Biochemist: An arginine on one of the target's helices hydrogen-bonds to the backbone of our nanobody's CDR3. The target is a pyridoxamine 5'-phosphate oxidase N-terminal domain-containing protein from unclassified Chloroflexota.

Target sequence: MVQRATALSERARRFLLEPRGAVLGTLNPDRSPHLTVIWYELREDEIVFNTTASRVKARNLSRDPRASILVGDMSIYVRIDGRGREVASGGDALEDIRRLAIRYDGPEAAERQVREVWSKQDRVTYALSIERVYEYGLE

Starting nanobody, numbered sequentially along the chain: QVQLVESGGGLVQAGGSLRLSCAASGFPVEYYLMAWYRQAPGKEREWVAAIFPGGGRTKYADSVKGRFTISRDNAKNTVYLQMNSLKPEDTAVYYCYVLLTRDYWGQGTQVTVSA

This is the structural model for those sequences.
């Protein structure tokens, strides 16, 4: 059964520590949902992700900070509803995407992408507050 | 407090084997990417192998593929690097690495491979 809360359980924290695929939902100007697959990191009591300032998800969050992240599949998942805020840009955001890439793809791939791609982009880091948590299948 | 302590280095003849250990404290190794790096004299530190959290997917630098194996013992909170078919060019200080909220490094263990 789906369990609802305002904070992550210990089981949910352990589940999120693994580098899983995640779907970020943001709101388009017409309030339709915009869904993209992202890398994320649980940082204390926030979910951190990184994008470019020009991407639709970033523009959506700058207008309407409401967002949701779904991690998992139909057998086991965690959904988090909250509000996204920009917490880094420039060199700090570049370091954040480097850390995410190490987490998901390892140090060699991360170094290559930083050198060849990300260092040439306007990267931004967002933190999603954890306001509502839905858990399924974590037992 | 986060701590990484490497051991198992030493002098070995070419073609020989060594197993390095990285005993970790302050965090559970099974939930974080763990890696080995090495630094030969006069060279920059280079990545060697990584083990990912969860199912333990592994990746290796091309120069060590087929010869080195990274593994993890969650009960002992320890990561290993089994090094086989060692070559003189594997001579380096080997460092254990973990990515938590920031990068953490061990103090290193010397591996010397003689002809």
């Amino acid at each position: 059964m789906v369990q609802r809360a305002t904070a992550l359980s210990e089981r949910a924290r352990r589940f999120l520590l693994e580098p899983r695929g995640a779907v970020l939902g943001t709101l388009n100007p017409d309030r339709s949902p915009h869904l993209t697959v992202i890398w994320y990191e649980l940082r204390e009591d926030e979910i951190v992700f990184n994008t470019t300032a020009s991407r639709v998800k970033a523009r959506n969050l700058s207008r309407d900070p409401r967002a949701s992240i779904l991690v998992g599949d139909m057998s086991i998942y965690v959904r988090i509803d909250g509000r996204g805020r920009e917490v880094a840009s420039g060199g700090d955001a570049l370091e954040d995407i480097r850390r995410l890439a190490i987490r998901y793809d390892g140090p060699e791939a991360a170094e290559r992408q930083v050198r060849e791609v990300w260092s040439k982009q306007d990267r931004v880091t967002y933190a999603l507050s954890i306001e509502r948590v839905y858990e399924y299948g974590l037992e | 407090q986060v701590q990484l302590v490497e051991s198992g280095g030493g002098l070995v003849q070419a073609g020989g084997s060594l197993r390095l250990s990285c005993a970790a404290s302050g965090f559970p190794v099974e939930y974080y990417l763990m890696a080995w790096y090495r630094q030969a004299p006069g060279k920059e530190r280079e990545w060697v192998a990584a083990i990912f959290p969860g199912g333990g997917r592994t990746k290796y630098a091309d120069s060590v593929k087929g010869r080195f194996t990274i593994s993890r013992d969650n009960a002992k909170n320890t990561v290993y690097l089994q090094m086989n078919s060692l070559k003189p060019e594997d001579t380096a200080v080997y460092y254990c690495y973990v990515l938590l909220t920031r990068d953490y490094w061990g103090q290193g263990t010397q591996v010397t491979v003689s002809a």

What surrounds that arginine?

Structural biologist: It is target R99, flanked by R98 and I102. The site continues through target Y104 to E108 and takes in R14, L17 and P19. Nothing here has been made or assayed, so all structures and binding effects are predictions. Each trial modifies the baseline, our best binder so far.

Biochemist: What does G54L/T101N do? G54 in CDR2 grazes target E18, and the backbone of T101 in CDR3 hydrogen-bonds to target R99.

Structural biologist: The pair is predicted to impair binding, and no reliable pose emerges. Leucine may restrict a turn that needs glycine's flexibility, but either swap could be responsible.

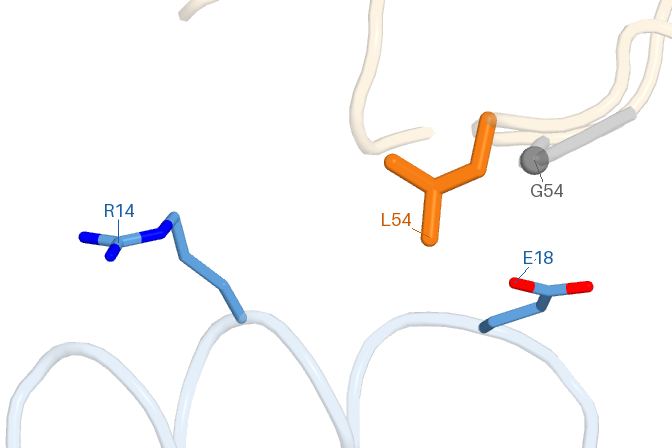
G54L near target R14 and E18, with old side chains gray, new ones orange and target residues blue. Only one of the repeated predictions is pictured each time, with dashes for its possible hydrogen bonds; only those that persist from model to model count as bonds in the text.

Biochemist: And G56S/T101S/D103E? G56 in CDR2 has no stable contact, T101 holds target R99, and D103 in CDR3 forms a salt bridge with target R98 near the acidic E95.

Structural biologist: Predicted affinity rises, and all three swaps enter the baseline. S56 stays free of the target, and S101 retains the backbone bond. E103 keeps the salt bridge without the close approach to E95, so its longer reach may ease repulsion, though that swap is not isolated.

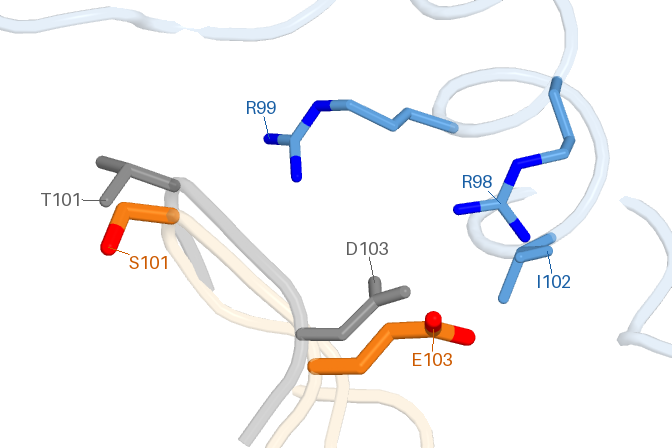
D103E and T101S with target R98, R99 and I102.

Biochemist: How about F52M/R102M? F52 in CDR2 rests against target Y104, D105 and G106, while R102 in CDR3 brushes target R99.

Structural biologist: They are predicted to be strongly deleterious, with no dependable placement. Flexible methionine may cover that target loop less well than a flat ring does.

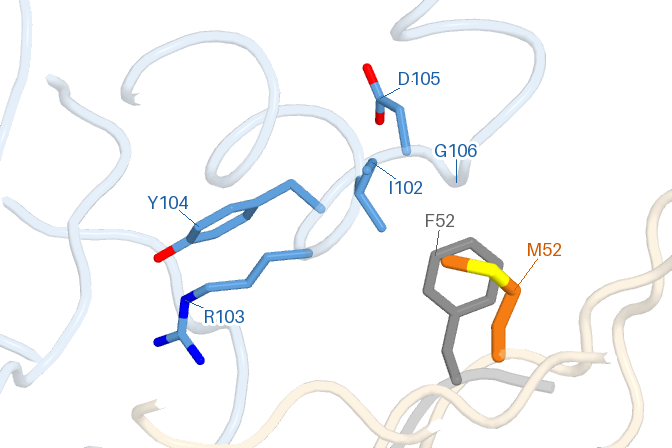
F52M beside target residues I102 through G106.

Biochemist: Take Y32F/G54P/S101A. Y32 in CDR1 lies on target L17, G54 skims target E18, and S101 bonds to target R99 through its backbone.

Structural biologist: Predicted affinity falls sharply, and the pose is uncertain. Proline could distort the CDR2 turn, but two hydroxyls disappear as well, so the cause is unresolved.

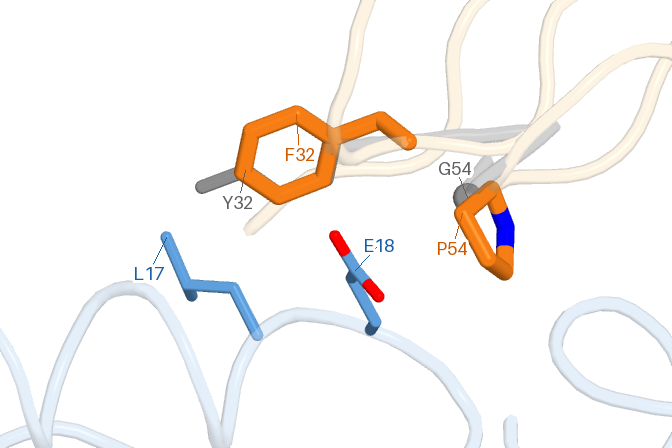
Y32F and G54P with target L17 and E18.

Biochemist: What about E30K/S101T/R102P? E30 in CDR1 makes no lasting contact, S101 has its backbone bond, and R102 only just reaches target R99.

Structural biologist: This set is predicted to improve binding and is carried forward. T101 hydrogen-bonds to target E41 and R99, and binder L99 gains packing against target R103, although binder E103 now nears target E95. Neither K30 nor P102 contacts the target steadily. Removing a positive charge beside target R99 plausibly helps, as may a stiffer loop.

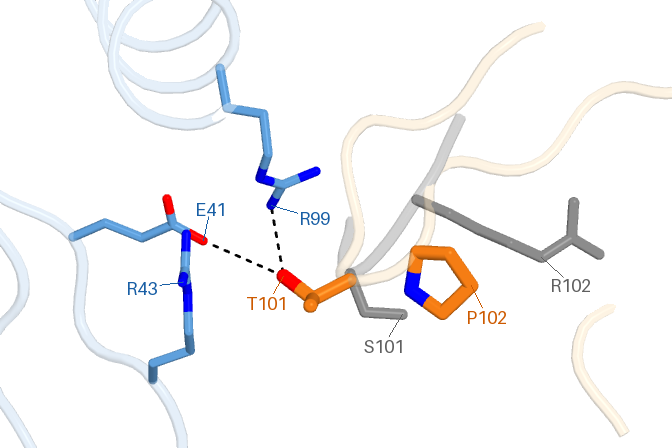
S101T and R102P with target E41, R43 and R99.

Biochemist: Then M34S/P102D? Neither M34 in CDR1 nor P102 has a steady partner on the target.

Structural biologist: Predicted affinity rises, and both swaps join the baseline. S34 makes no stable contact, while D102 forms a salt bridge with target R99. Binder T101 trades its previous bonds to target E41 and R99 for a backbone bond to R99, and binder L100 loses its own. Charge pairing probably outweighs those losses, though S34 could contribute indirectly.

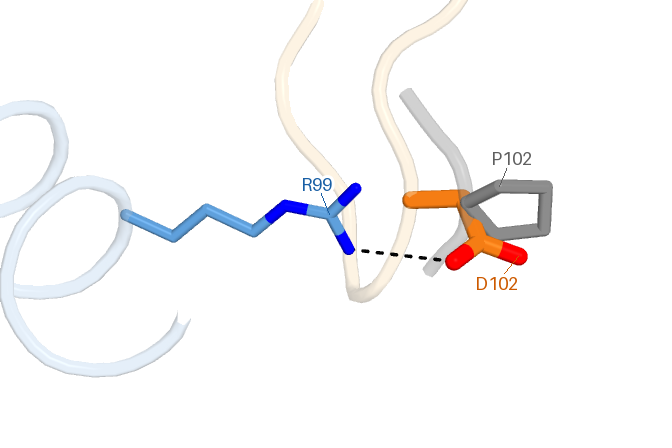
P102D with target R99.

Biochemist: What happens with Y32W/L33G/Y97Q? Y32 sits on target L17, L33 in CDR1 packs against target I102, and Y97 in CDR3 touches that isoleucine lightly.

Structural biologist: Together they are predicted to impair binding severely, leaving no trustworthy pose. Glycine and glutamine would strip hydrophobic cover from target I102, and tryptophan may be too large beside L17.

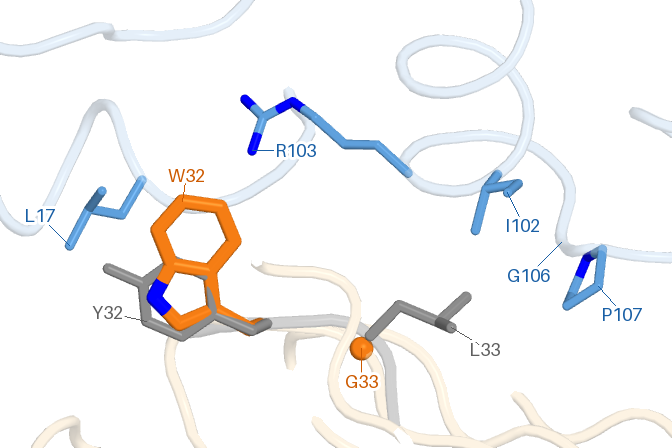
Y32W and L33G laid onto the earlier design's pose, with target L17, I102, R103, G106 and P107.

Biochemist: And Y97H/L99F? Y97 grazes target I102, while L99 in CDR3 nestles against target R99, I102 and R103.

Structural biologist: A large fall in affinity is predicted, without a convincing pose. Leucine suits the isoleucine and the hydrocarbon stems of those arginines. A rigid ring may not fit there, though histidine could share the blame.

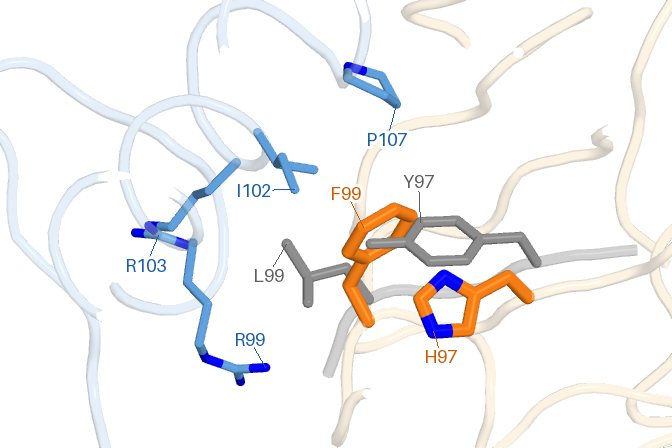
L99F and Y97H with target R99, I102, R103 and P107.

Biochemist: Consider Y32K/P53F. Y32 leans on target L17, and P53 in CDR2 meets target P19.

Structural biologist: That combination is predicted to be highly deleterious, and it cannot be placed reliably. Lysine would bring charge to a nonpolar contact, while phenylalanine might crowd target P19 or loosen the CDR2 turn.

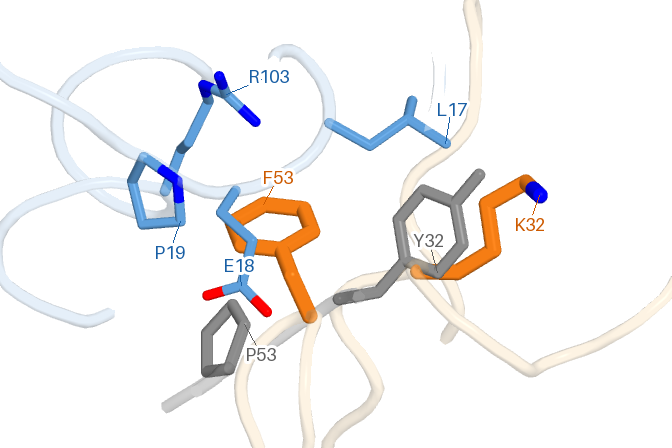
P53F and Y32K with target L17, E18, P19 and R103.

Biochemist: How does L33F/D102L/E103D fare? L33 covers target I102, D102 pairs with target R99, and E103 pairs with target R98 close to E95.

Structural biologist: Predicted affinity falls steeply. Yet F33 spreads across target I102, G106 and P107, and D103 bridges both R98 and R99, still near E95. L102 scarcely reaches target R99, so losing the salt bridge from that position is a plausible cause. Extra contacts do not guarantee a better design.

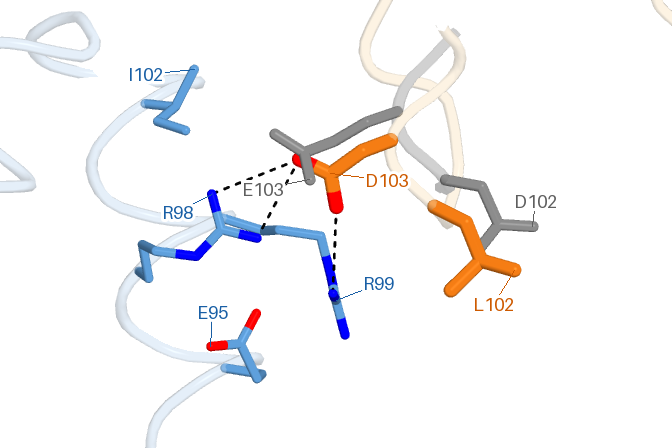
E103D and D102L with target E95, R98, R99 and I102.

Biochemist: What of Y32F/Y97F/D102N? The tyrosines touch target L17 and, lightly, I102, and D102 has its salt bridge to target R99.

Structural biologist: These swaps are predicted to impair binding greatly. Both phenylalanines keep the tyrosines' contacts, but N102 only brushes target R99. Binder L100 regains its backbone bond to that arginine, while binder T101 loses its packing on target R43. Asparagine is about aspartate's size, which points to the missing charge, although the lost hydroxyls may matter too.

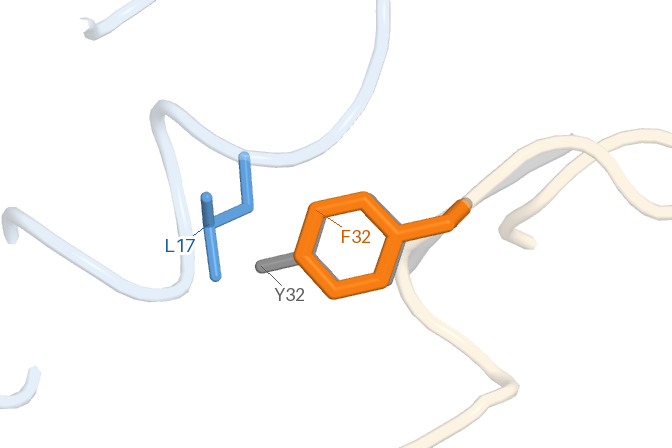
Y32F with target L17.

Biochemist: And F52Y/D102N? F52 lies over target D105 and G106, and D102 pairs with target R99.

Structural biologist: Predicted affinity again falls a long way, this time with no credible pose. The loss of charge recurs, so I cannot tell whether tyrosine's added hydroxyl is itself a problem.

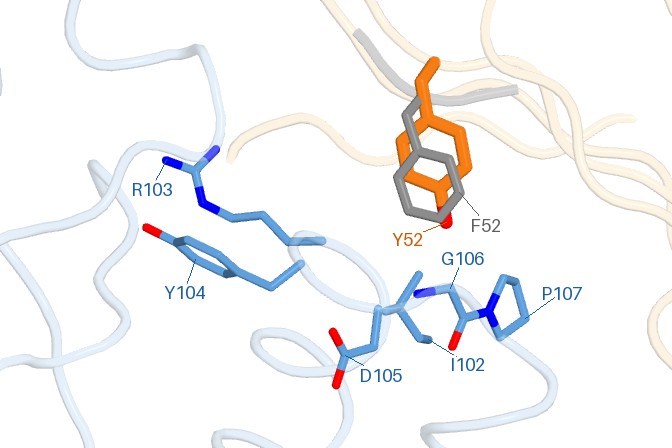
F52Y beside target residues I102 through P107.

Biochemist: What about Y31G/L99I? Y31 in CDR1 packs against target R14 and L17, and L99 against target R99, I102 and R103.

Structural biologist: The change is predicted to be strongly deleterious, and the pose is unresolved. Glycine removes the ring covering target R14 and L17. Isoleucine branches closer to the backbone than leucine and might also fit poorly.

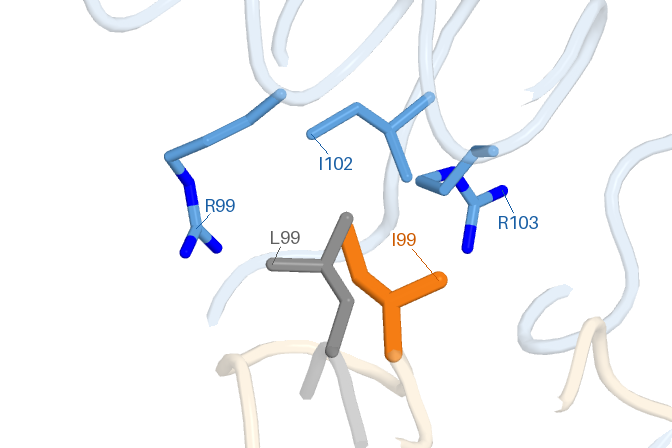
L99I with target R99, I102 and R103.

Biochemist: Take Y31E/T101Y. Y31 covers target R14 and L17, while T101 rests on target R43 and bonds to R99 through its backbone.

Structural biologist: A marked fall in affinity is predicted, with no reliable placement. Glutamate might pair with target R14 but would be a poor partner for L17, and tyrosine may be too bulky where threonine and serine fit.

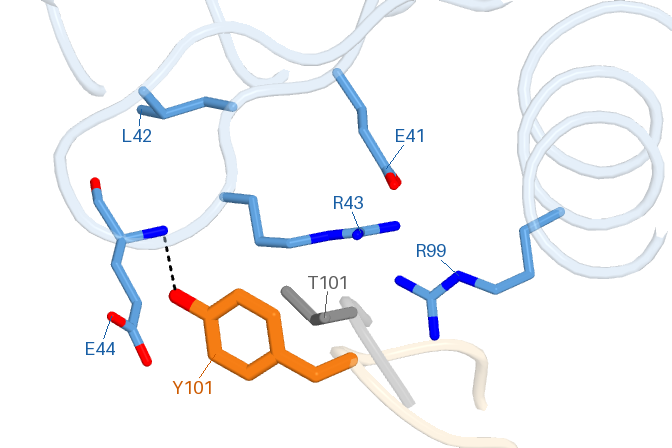
T101Y with target E41, L42, R43, E44 and R99.

Biochemist: And L33P/L99F/D102F? Both leucines contact target I102, L99 also meets target R99 and R103, and D102 bridges to R99.

Structural biologist: The trio is predicted to impair binding heavily and yields no dependable pose. Proline may disturb the backbone, while the phenylalanines add bulk and remove the salt bridge. Any of these could suffice.

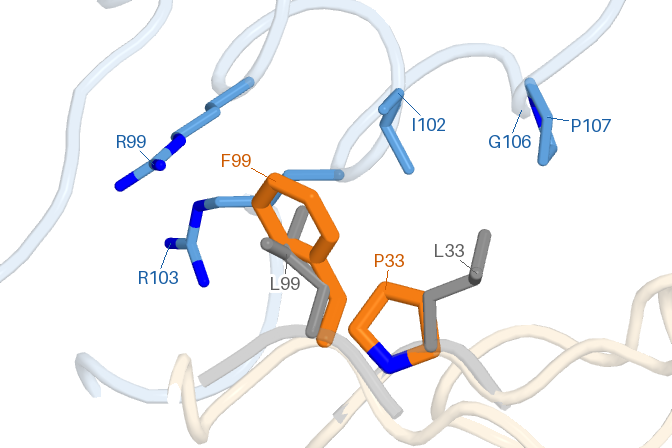
L99F and L33P laid onto the earlier design's pose, with target R99, I102, R103, G106 and P107.

Biochemist: Which design is best overall?

Structural biologist: The one carrying E30K/M34S/G56S/R102D/D103E, with T101 restored. It is predicted to improve binding greatly over the start, with moderate confidence in the interface.

Final sequence: QVQLVESGGGLVQAGGSLRLSCAASGFPVKYYLSAWYRQAPGKEREWVAAIFPGGSRTKYADSVKGRFTISRDNAKNTVYLQMNSLKPEDTAVYYCYVLLTDEYWGQGTQVTVSA

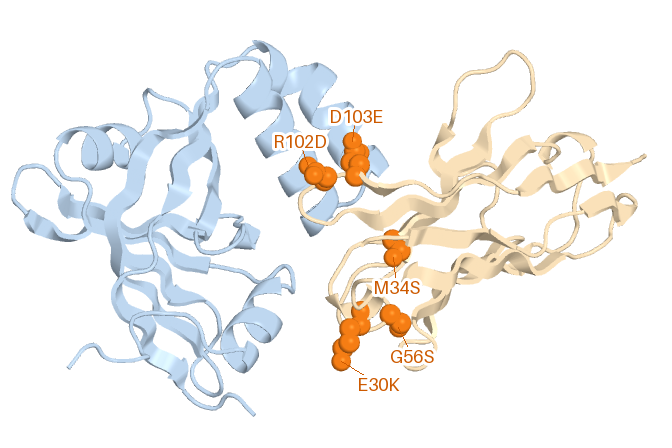
The whole final complex, with the target pale blue, the binder pale orange and side chains that differ from the start as orange spheres.

Biochemist: So what does this target want from a binder?

Structural biologist: The predictions favor acidic CDR3 residues facing its arginines: binder D102 for target R99 and binder E103 for target R98, despite the nearby E95. They also favor a small hydroxyl-bearing residue at binder position 101, whose backbone bonds to target R99.

Around these, they favor keeping the nonpolar contacts: binder L33 and L99 on target I102, Y31 and Y32 on target L17, F52 on target D105 and G106, and P53 on target P19. Binder framework residues Y37 and W47 cover target P107, and binder R57 and K59 bond to the backbone of target Y104 and D105, though no trial varies those four.

On the binder, the predictions argue against removing the acid at 102, adding bulk at 99 or 101, losing the rings at 31, 32 or 52, or replacing G54 or L33. Since every trial combines swaps, each of these preferences is an inference.